# Shaping a nanobody against an HscB co-chaperone

A lone tryptophan sits among glutamates on a helix of the target, a co-chaperone protein HscB homolog from Betaproteobacteria.

Target sequence: MEQEFVMQTMTHTNYFELFGLAPSYRIDMTLLENTFCRLQGELHPDRHASHSENERRMALQMSADVNDAYRTLRHPVSRAQCLIRLAGYAEAENSATVSPAFLTAQMEWREAIEEASAMQDIKVLEVLARRLRHKLTTQENELAAMLDEQGDFQAAALRMNELRFYEKLRNDIDDVIENMESTTSHGRV

Starting nanobody: QVQLVETGGGLVQTGGSLRLSCKASGRTGSVYYMGWFRQAPGKERDFVAKIYTVIGVATYADSVKGRFTISRDNASNMVYLLMNNLKPEDTAVYYCAAASKLVRSIYLPESYDYWGQGTQVTVSS

The two are predicted to dock like this:
């Protein structure tokens, strides 16, 4: 009970406070990095070697929690998710209805990538990657405004789900390009 | 239930430029691709270019890459084909086409459900 309750309570902890940050989508990444390194140094087992077994165990647990918080806040989608949950809108993540326009965009993006990959047309893949980077920038700016300026957490949940899709596409394109460049380099030699 | 009307064809000298327009009307919300084919006398319809209607990504036949540009105006349901550095080999009737299904054979006329009546492009030496 107590351990499960504490773990559930820690999943709702304000991760931003651990790093001295205000809850916001746009955060000082240098401050996040520097604070992370400092906290990990303070929680290192060597700094606690003369402490009781219980105190060392708590330091290791706190170090794991800091790692989890850092990974969450470092990535845009998980940072947005954290903010939506802190605002009490966790259910909005699961109830977002995908618009017909977004469904069409999803299918067209996947088809365009598969078409360019099948043709081994790296120039087209690079165009797709460039257009996708612009789309990601636009989507992130809109998400930031919803979270940081408007407080529209319902709309932010939908936009976060769309951002998740575009991030996956970016990774997919990068993987296809890497595979083609690696295959071309090795296969020709 | 999609109607396509081409305009902008004509006579042009070798090395010249021409812009074709295609106005789409009707139930255009179900269209995934729009594009251009061309047919020279005694030849089959050949793929020229297509563009995805939402994401705006284009595909070109090898014979026109670098010379032709397909684009779409989202607000007006217009598709354009800007043809630069025209050659006598580009002489053909140009057809606007639209596809309401996602298929892999974009190069085949059979993949497109709707067609315009065509516009003549003639490139003189």
């Amino acid at each position: 009970m107590e351990q499960e309750f504490v773990m559930q309570t820690m999943t709702h902890t304000n991760y931003f406070e651990l790093f001295g940050l205000a809850p916001s989508y746009r955060i000082d990444m240098t401050l996040l990095e520097n604070t992370f390194c400092r906290l990990q140094g303070e929680l290192h087992p060597d700094r606690h070697a003369s402490h009781s077994e219980n105190e060392r165990r708590m330091a290791l647990q706190m170090s794991a929690d800091v790692n989890d918080a850092y990974r969450t806040l470092r990535h845009p989608v998980s940072r947005a998710q954290c903010l939506i949950r802190l605002a009490g809108y966790a259910e909005a993540e699961n109830s977002a209805t995908v618009s017909p326009a977004f469904l069409t965009a999803q299918m067209e993006w996947r088809e365009a990538i598969e078409e360019a990959s099948a043709m081994q047309d790296i120039k087209v893949l690079e165009v797709l990657a460039r257009r996708l980077r612009h789309k990601l920038t636009t989507q992130e700016n809109e998400l930031a405004a919803m979270l940081d300026e408007q407080g529209d957490f319902q709309a932010a949940a939908l936009r976060m789900n769309e951002l998740r899709f575009y991030e996956k596409l970016r990774n997919d394109i990068d993987d296809v390009i890497e595979n083609m460049e690696s295959t071309t380099s090795h296969g020709r030699v | 239930q999609v109607q396509l009307v081409e305009t902008g064809g004509g006579l042009v000298q070798t090395g010249g430029s021409l812009r074709l327009s295609c106005k789409a009307s009707g139930r255009t919300g179900s269209v995934y691709y729009m594009g251009w084919f061309r047919q020279a006398p005694g030849k089959e319809r050949d793929f020229v270019a297509k563009i995805y209607t939402v994401i705006g990504v284009a595909t070109y036949a090898d014979s026109v890459k670098g010379r032709f540009t397909i684009s779409r105006d989202n607000a007006s349901n217009m598709v354009y084909l800007l043809m630069n550095n025209l050659k006598p080999e580009d002489t053909a009737v140009y057809y606007c086409a639209a596809a309401s299904k996602l298929v892999r054979s974009i190069y085949l006329p059979e993949s497109y459900d709707y067609w315009g009546q065509g516009t003549q492009v003639t490139v003189s030496s």

Every structure here is a prediction, and every binding outcome is inferred from those structures without any measurement. Residues are numbered sequentially along each chain, not by an antibody scheme. Each trial mutates the template, meaning the best nanobody so far, in its binding loops (CDR1, CDR2 and CDR3). The first template is the starting nanobody, which has no reliable placement on the target.

## The three binding loops

Problem 1. What does Y52T, in CDR2, do?

Solution. Computed binding goes down. A small polar side chain replaces an aromatic ring, but neither design docks convincingly, so contacts cannot explain the loss.

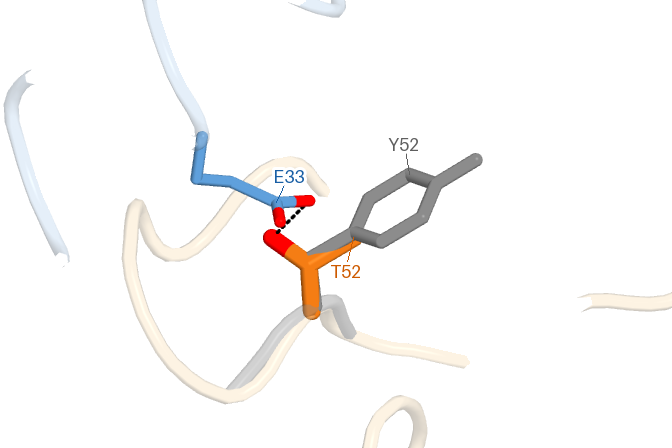
Y52T near target E33, with the old binder laid onto the new pose (old side chain gray, new one orange, target residues blue). Here and below, any dashes link polar atoms that lie close in one sampled model; the text counts only contacts that most of the models share.

Problem 2. How does Y32P, in CDR1, fare?

Solution. The predicted effect is about neutral, and the template stays. The rigid proline only grazes target T104 and E108.

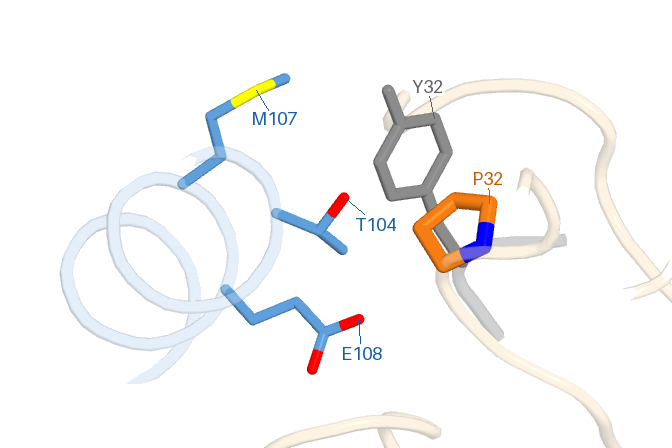
Y32P beside target T104, M107 and E108.

Problem 3. What follows from R104I, in CDR3?

Solution. The predicted effect is negative. A hydrophobic side chain replaces a positive one, but with no dependable pose before or after, the cause is unclear.

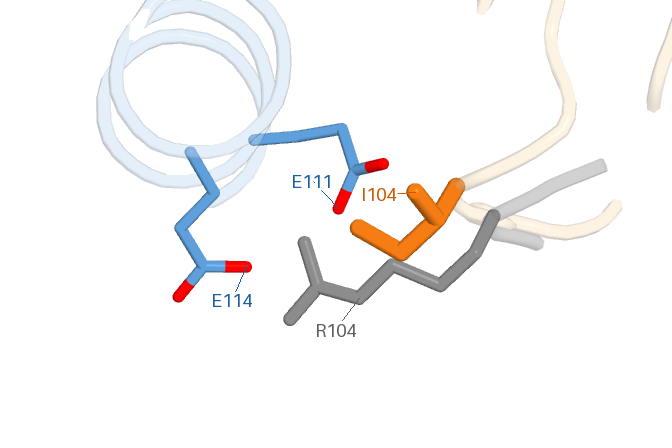
R104I with target E111 and E114.

Problem 4. What happens with Y52R/I106S, spanning CDR2 and CDR3?

Solution. The pair sends computed binding down. The nanobody still finds no settled position, and neither mutation can be blamed alone.

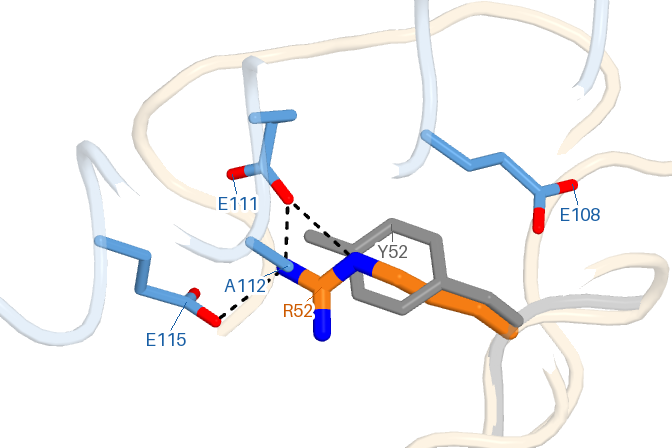
Y52R with target E108, E111, A112 and E115.

## CDR2, CDR3 and the acidic helix

Problem 5. How does V54I/Y107R, in the same two loops, compare?

Solution. Computed binding goes up, and both mutations enter the template. A credible pose now appears. Binder I54 rests against target T104, A105 and E108, with a backbone hydrogen bond to E108, while binder R107 forms a salt bridge with target E115. Extra hydrophobic bulk and a charge opposite to the glutamates are both plausible benefits, but this trial does not separate them.

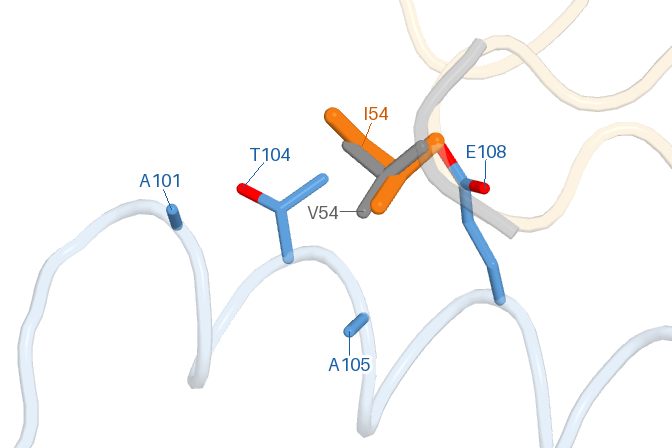
V54I beside target A101, T104, A105 and E108.

Problem 6. What is the effect of Y52R/R107H?

Solution. The predicted effect is strongly negative. In the template, binder Y52 lies against target E108, E111 and A112 and hydrogen-bonds to E115 and the backbone of A112, while binder R107 pairs with target E115. The variant has no trustworthy pose. Arginine lacks the ring and histidine is mostly uncharged, so either mutation could contribute.

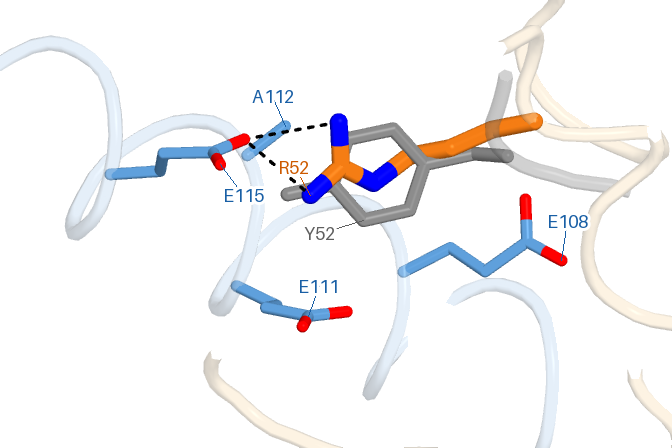
Y52R shown with target E108, E111, A112 and E115.

Problem 7. Where does Y52H/G56L, within CDR2, lead?

Solution. Computed binding goes down sharply, and the placement again becomes uncertain. Histidine may cover the helix less well than binder Y52. Binder G56 only brushes target R131, and leucine there might crowd the interface or restrict the loop. The two effects cannot be disentangled.

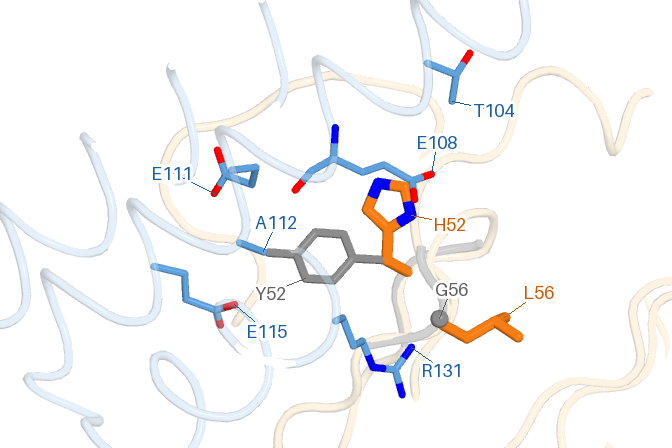
Y52H/G56L laid onto the earlier design's pose, near target E108, E111, A112, E115 and R131.

## CDR2 and the neighbouring helical surfaces

Problem 8. What does V57F, in CDR2, do?

Solution. Its predicted effect is positive, and it joins the template. Valine contacts target L128 and R131, while phenylalanine keeps both and also reaches V124 and V127. Binder T59 loses its contact with target V124, but the ring's wider coverage of this largely hydrophobic patch probably outweighs that.

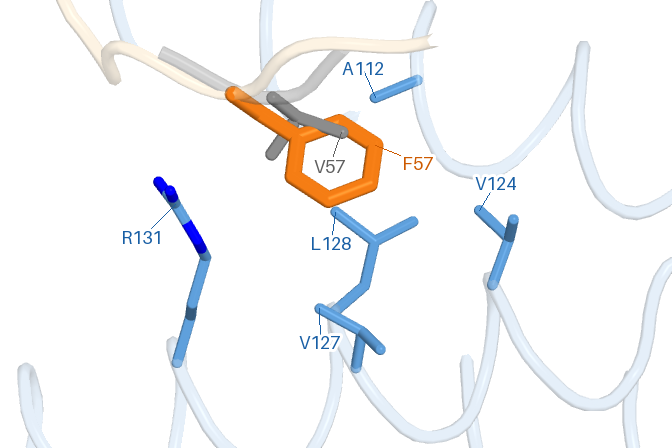
V57F among target A112, V124, V127, L128 and R131.

Problem 9. What happens when Y52F removes a hydroxyl group?

Solution. Computed binding goes down. Both rings sit against target E108, E111 and A112, so the contacts do not explain the difference. Binder Y52 shows no hydrogen bond to the target in this template, although its bonds in the previous one suggest that the hydroxyl is useful.

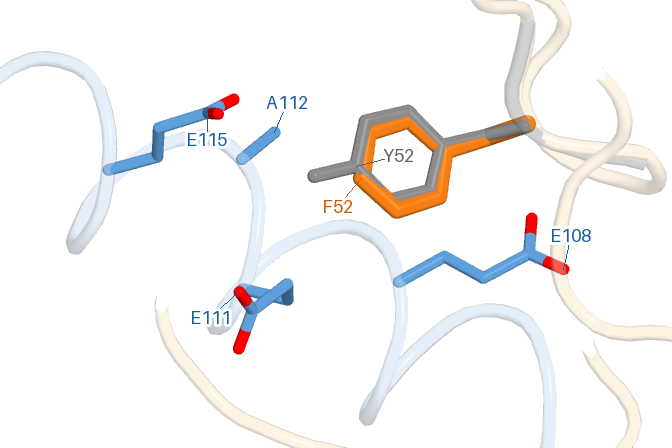
Y52F beside target E108, E111, A112 and E115.

Problem 10. How does F57I fare?

Solution. The predicted effect is negative. Like valine before it, isoleucine reaches target L128 and R131 but misses V124 and V127. Elsewhere, binder Y52 gains a hydrogen bond to target E115, and binder I55 loses its packing against target A105. Both branched side chains trail phenylalanine, which suggests that this patch needs reach as well as hydrophobicity.

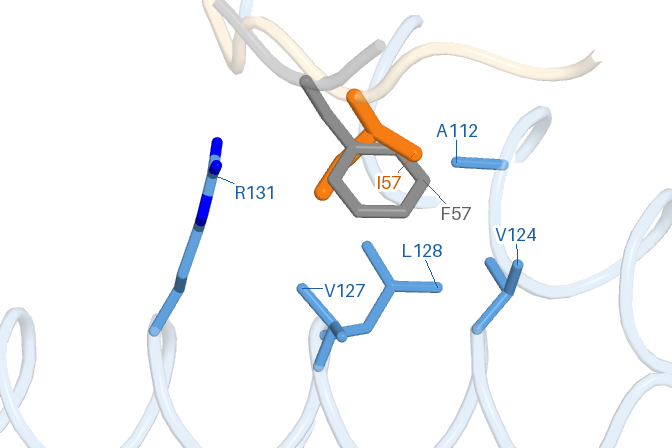
F57I with target V124, V127, L128 and R131.

## Around target E108 and E115

Problem 11. What follows from T53R, in CDR2?

Solution. Computed binding goes up, so the template takes R53. Threonine hydrogen-bonds to target E108 through both backbone and side chain, and arginine keeps only the backbone bond. Direct contacts therefore do not account for the gain. Longer-range attraction to the acidic helix is one possibility.

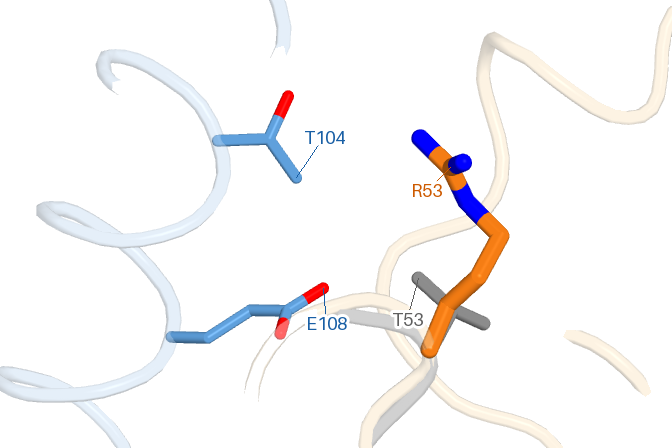
T53R near target T104 and E108.

Problem 12. What is the result of Y52E/I106L?

Solution. The pair has a large negative predicted effect. In the template, binder Y52 lies on target E108, E111 and A112, while binder I106 skims target E111 and E115. The variant cannot be placed reliably. Swapping a ring for a negative charge among glutamates is a likely cause, though I106L is not tested alone.

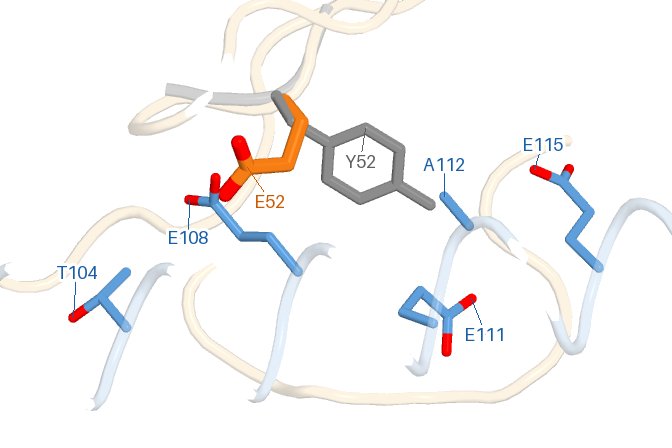
Y52E, with the variant laid onto the earlier design's pose, near target E108, E111, A112 and E115.

Problem 13. What does I106A, in CDR3, do?

Solution. The predicted effect is positive, and A106 is carried forward. Isoleucine's glancing contacts with target E111 and E115 give way to a backbone hydrogen bond to E115, although binder R107 loses its salt bridge to that residue. The smaller side chain may let the loop's backbone approach the helix.

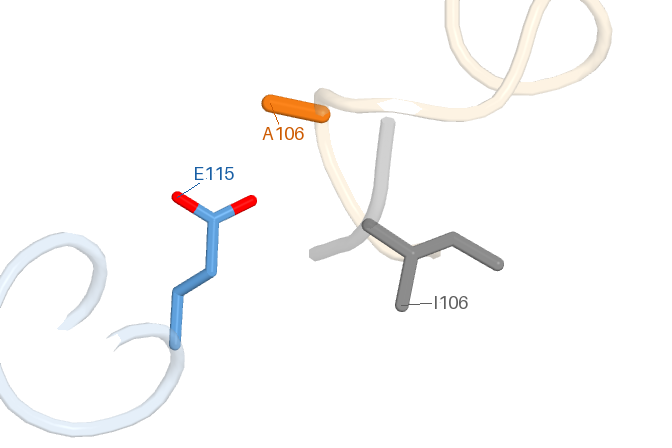
I106A beside target E115.

Problem 14. How does R53L compare?

Solution. With leucine, computed binding goes down. In this template binder R53 makes only light contact with target T104 and E108, and leucine just brushes E108. So small a change in contacts explains little, but arginine's advantage over both uncharged residues fits an electrostatic role.

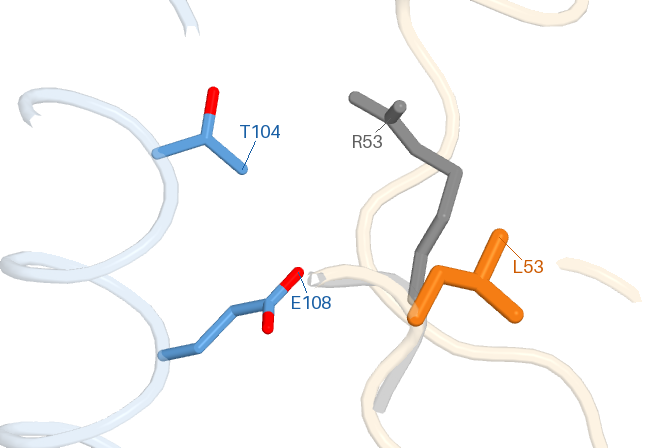
R53L with target T104 and E108.

Problem 15. What happens with I54F, in CDR2?

Solution. The predicted effect is negative. Phenylalanine keeps isoleucine's packing against target T104, A105 and E108 and the backbone hydrogen bond to E108, and it also reaches target A101. The contacts do not explain the loss, though the ring may fit this surface awkwardly. Touching more residues does not guarantee better computed binding.

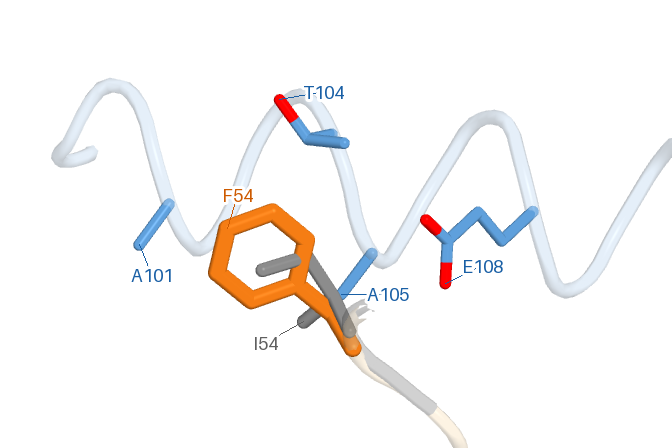
I54F beside target A101, T104, A105 and E108.

## The whole interface

The best design comes from trial 13 and carries T53R/V54I/V57F/I106A/Y107R. Its computed binding is far better than that of the starting nanobody, and its interface is predicted with moderate confidence.

Final nanobody: QVQLVETGGGLVQTGGSLRLSCKASGRTGSVYYMGWFRQAPGKERDFVAKIYRIIGFATYADSVKGRFTISRDNASNMVYLLMNNLKPEDTAVYYCAAASKLVRSARLPESYDYWGQGTQVTVSS

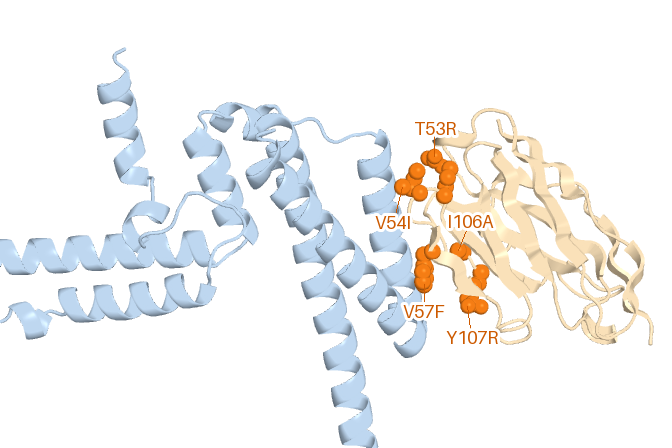
The final complex, with the target pale blue, the binder pale orange and side chains that differ from the start as orange spheres.

CDR2 carries much of the modelled interface. Binder Y52 lies on target E108, E111 and A112 and now hydrogen-bonds to E111. Binder I54 covers target T104, A105 and E108, and binder F57 spans target V124, V127, L128 and R131. In CDR3, the A106 backbone bonds to target E115, while binder R107 now rests on target M119.

Other contacts come from unchanged residues. Binder I55 nestles against target A105, E108 and the lone tryptophan, W109, with backbone hydrogen bonds to target E108 and R131. Target E115 takes a salt bridge from binder K50 and a hydrogen bond from binder S105. Binder Y32 meets target T104 and M107, and binder L102 meets target M107 and E111.

For a binder to this site, the predictions favor tyrosine at 52, a positive side chain at 53, isoleucine over phenylalanine at 54, an aromatic ring at 57 and a small alanine at 106. Arginine at 107 belongs to the favored design, but its own contribution is never isolated. The predictions argue against shrinking position 57, removing the charge at 53 and, most consistently, replacing Y52: every variant that does so, alone or with another mutation, lowers computed binding.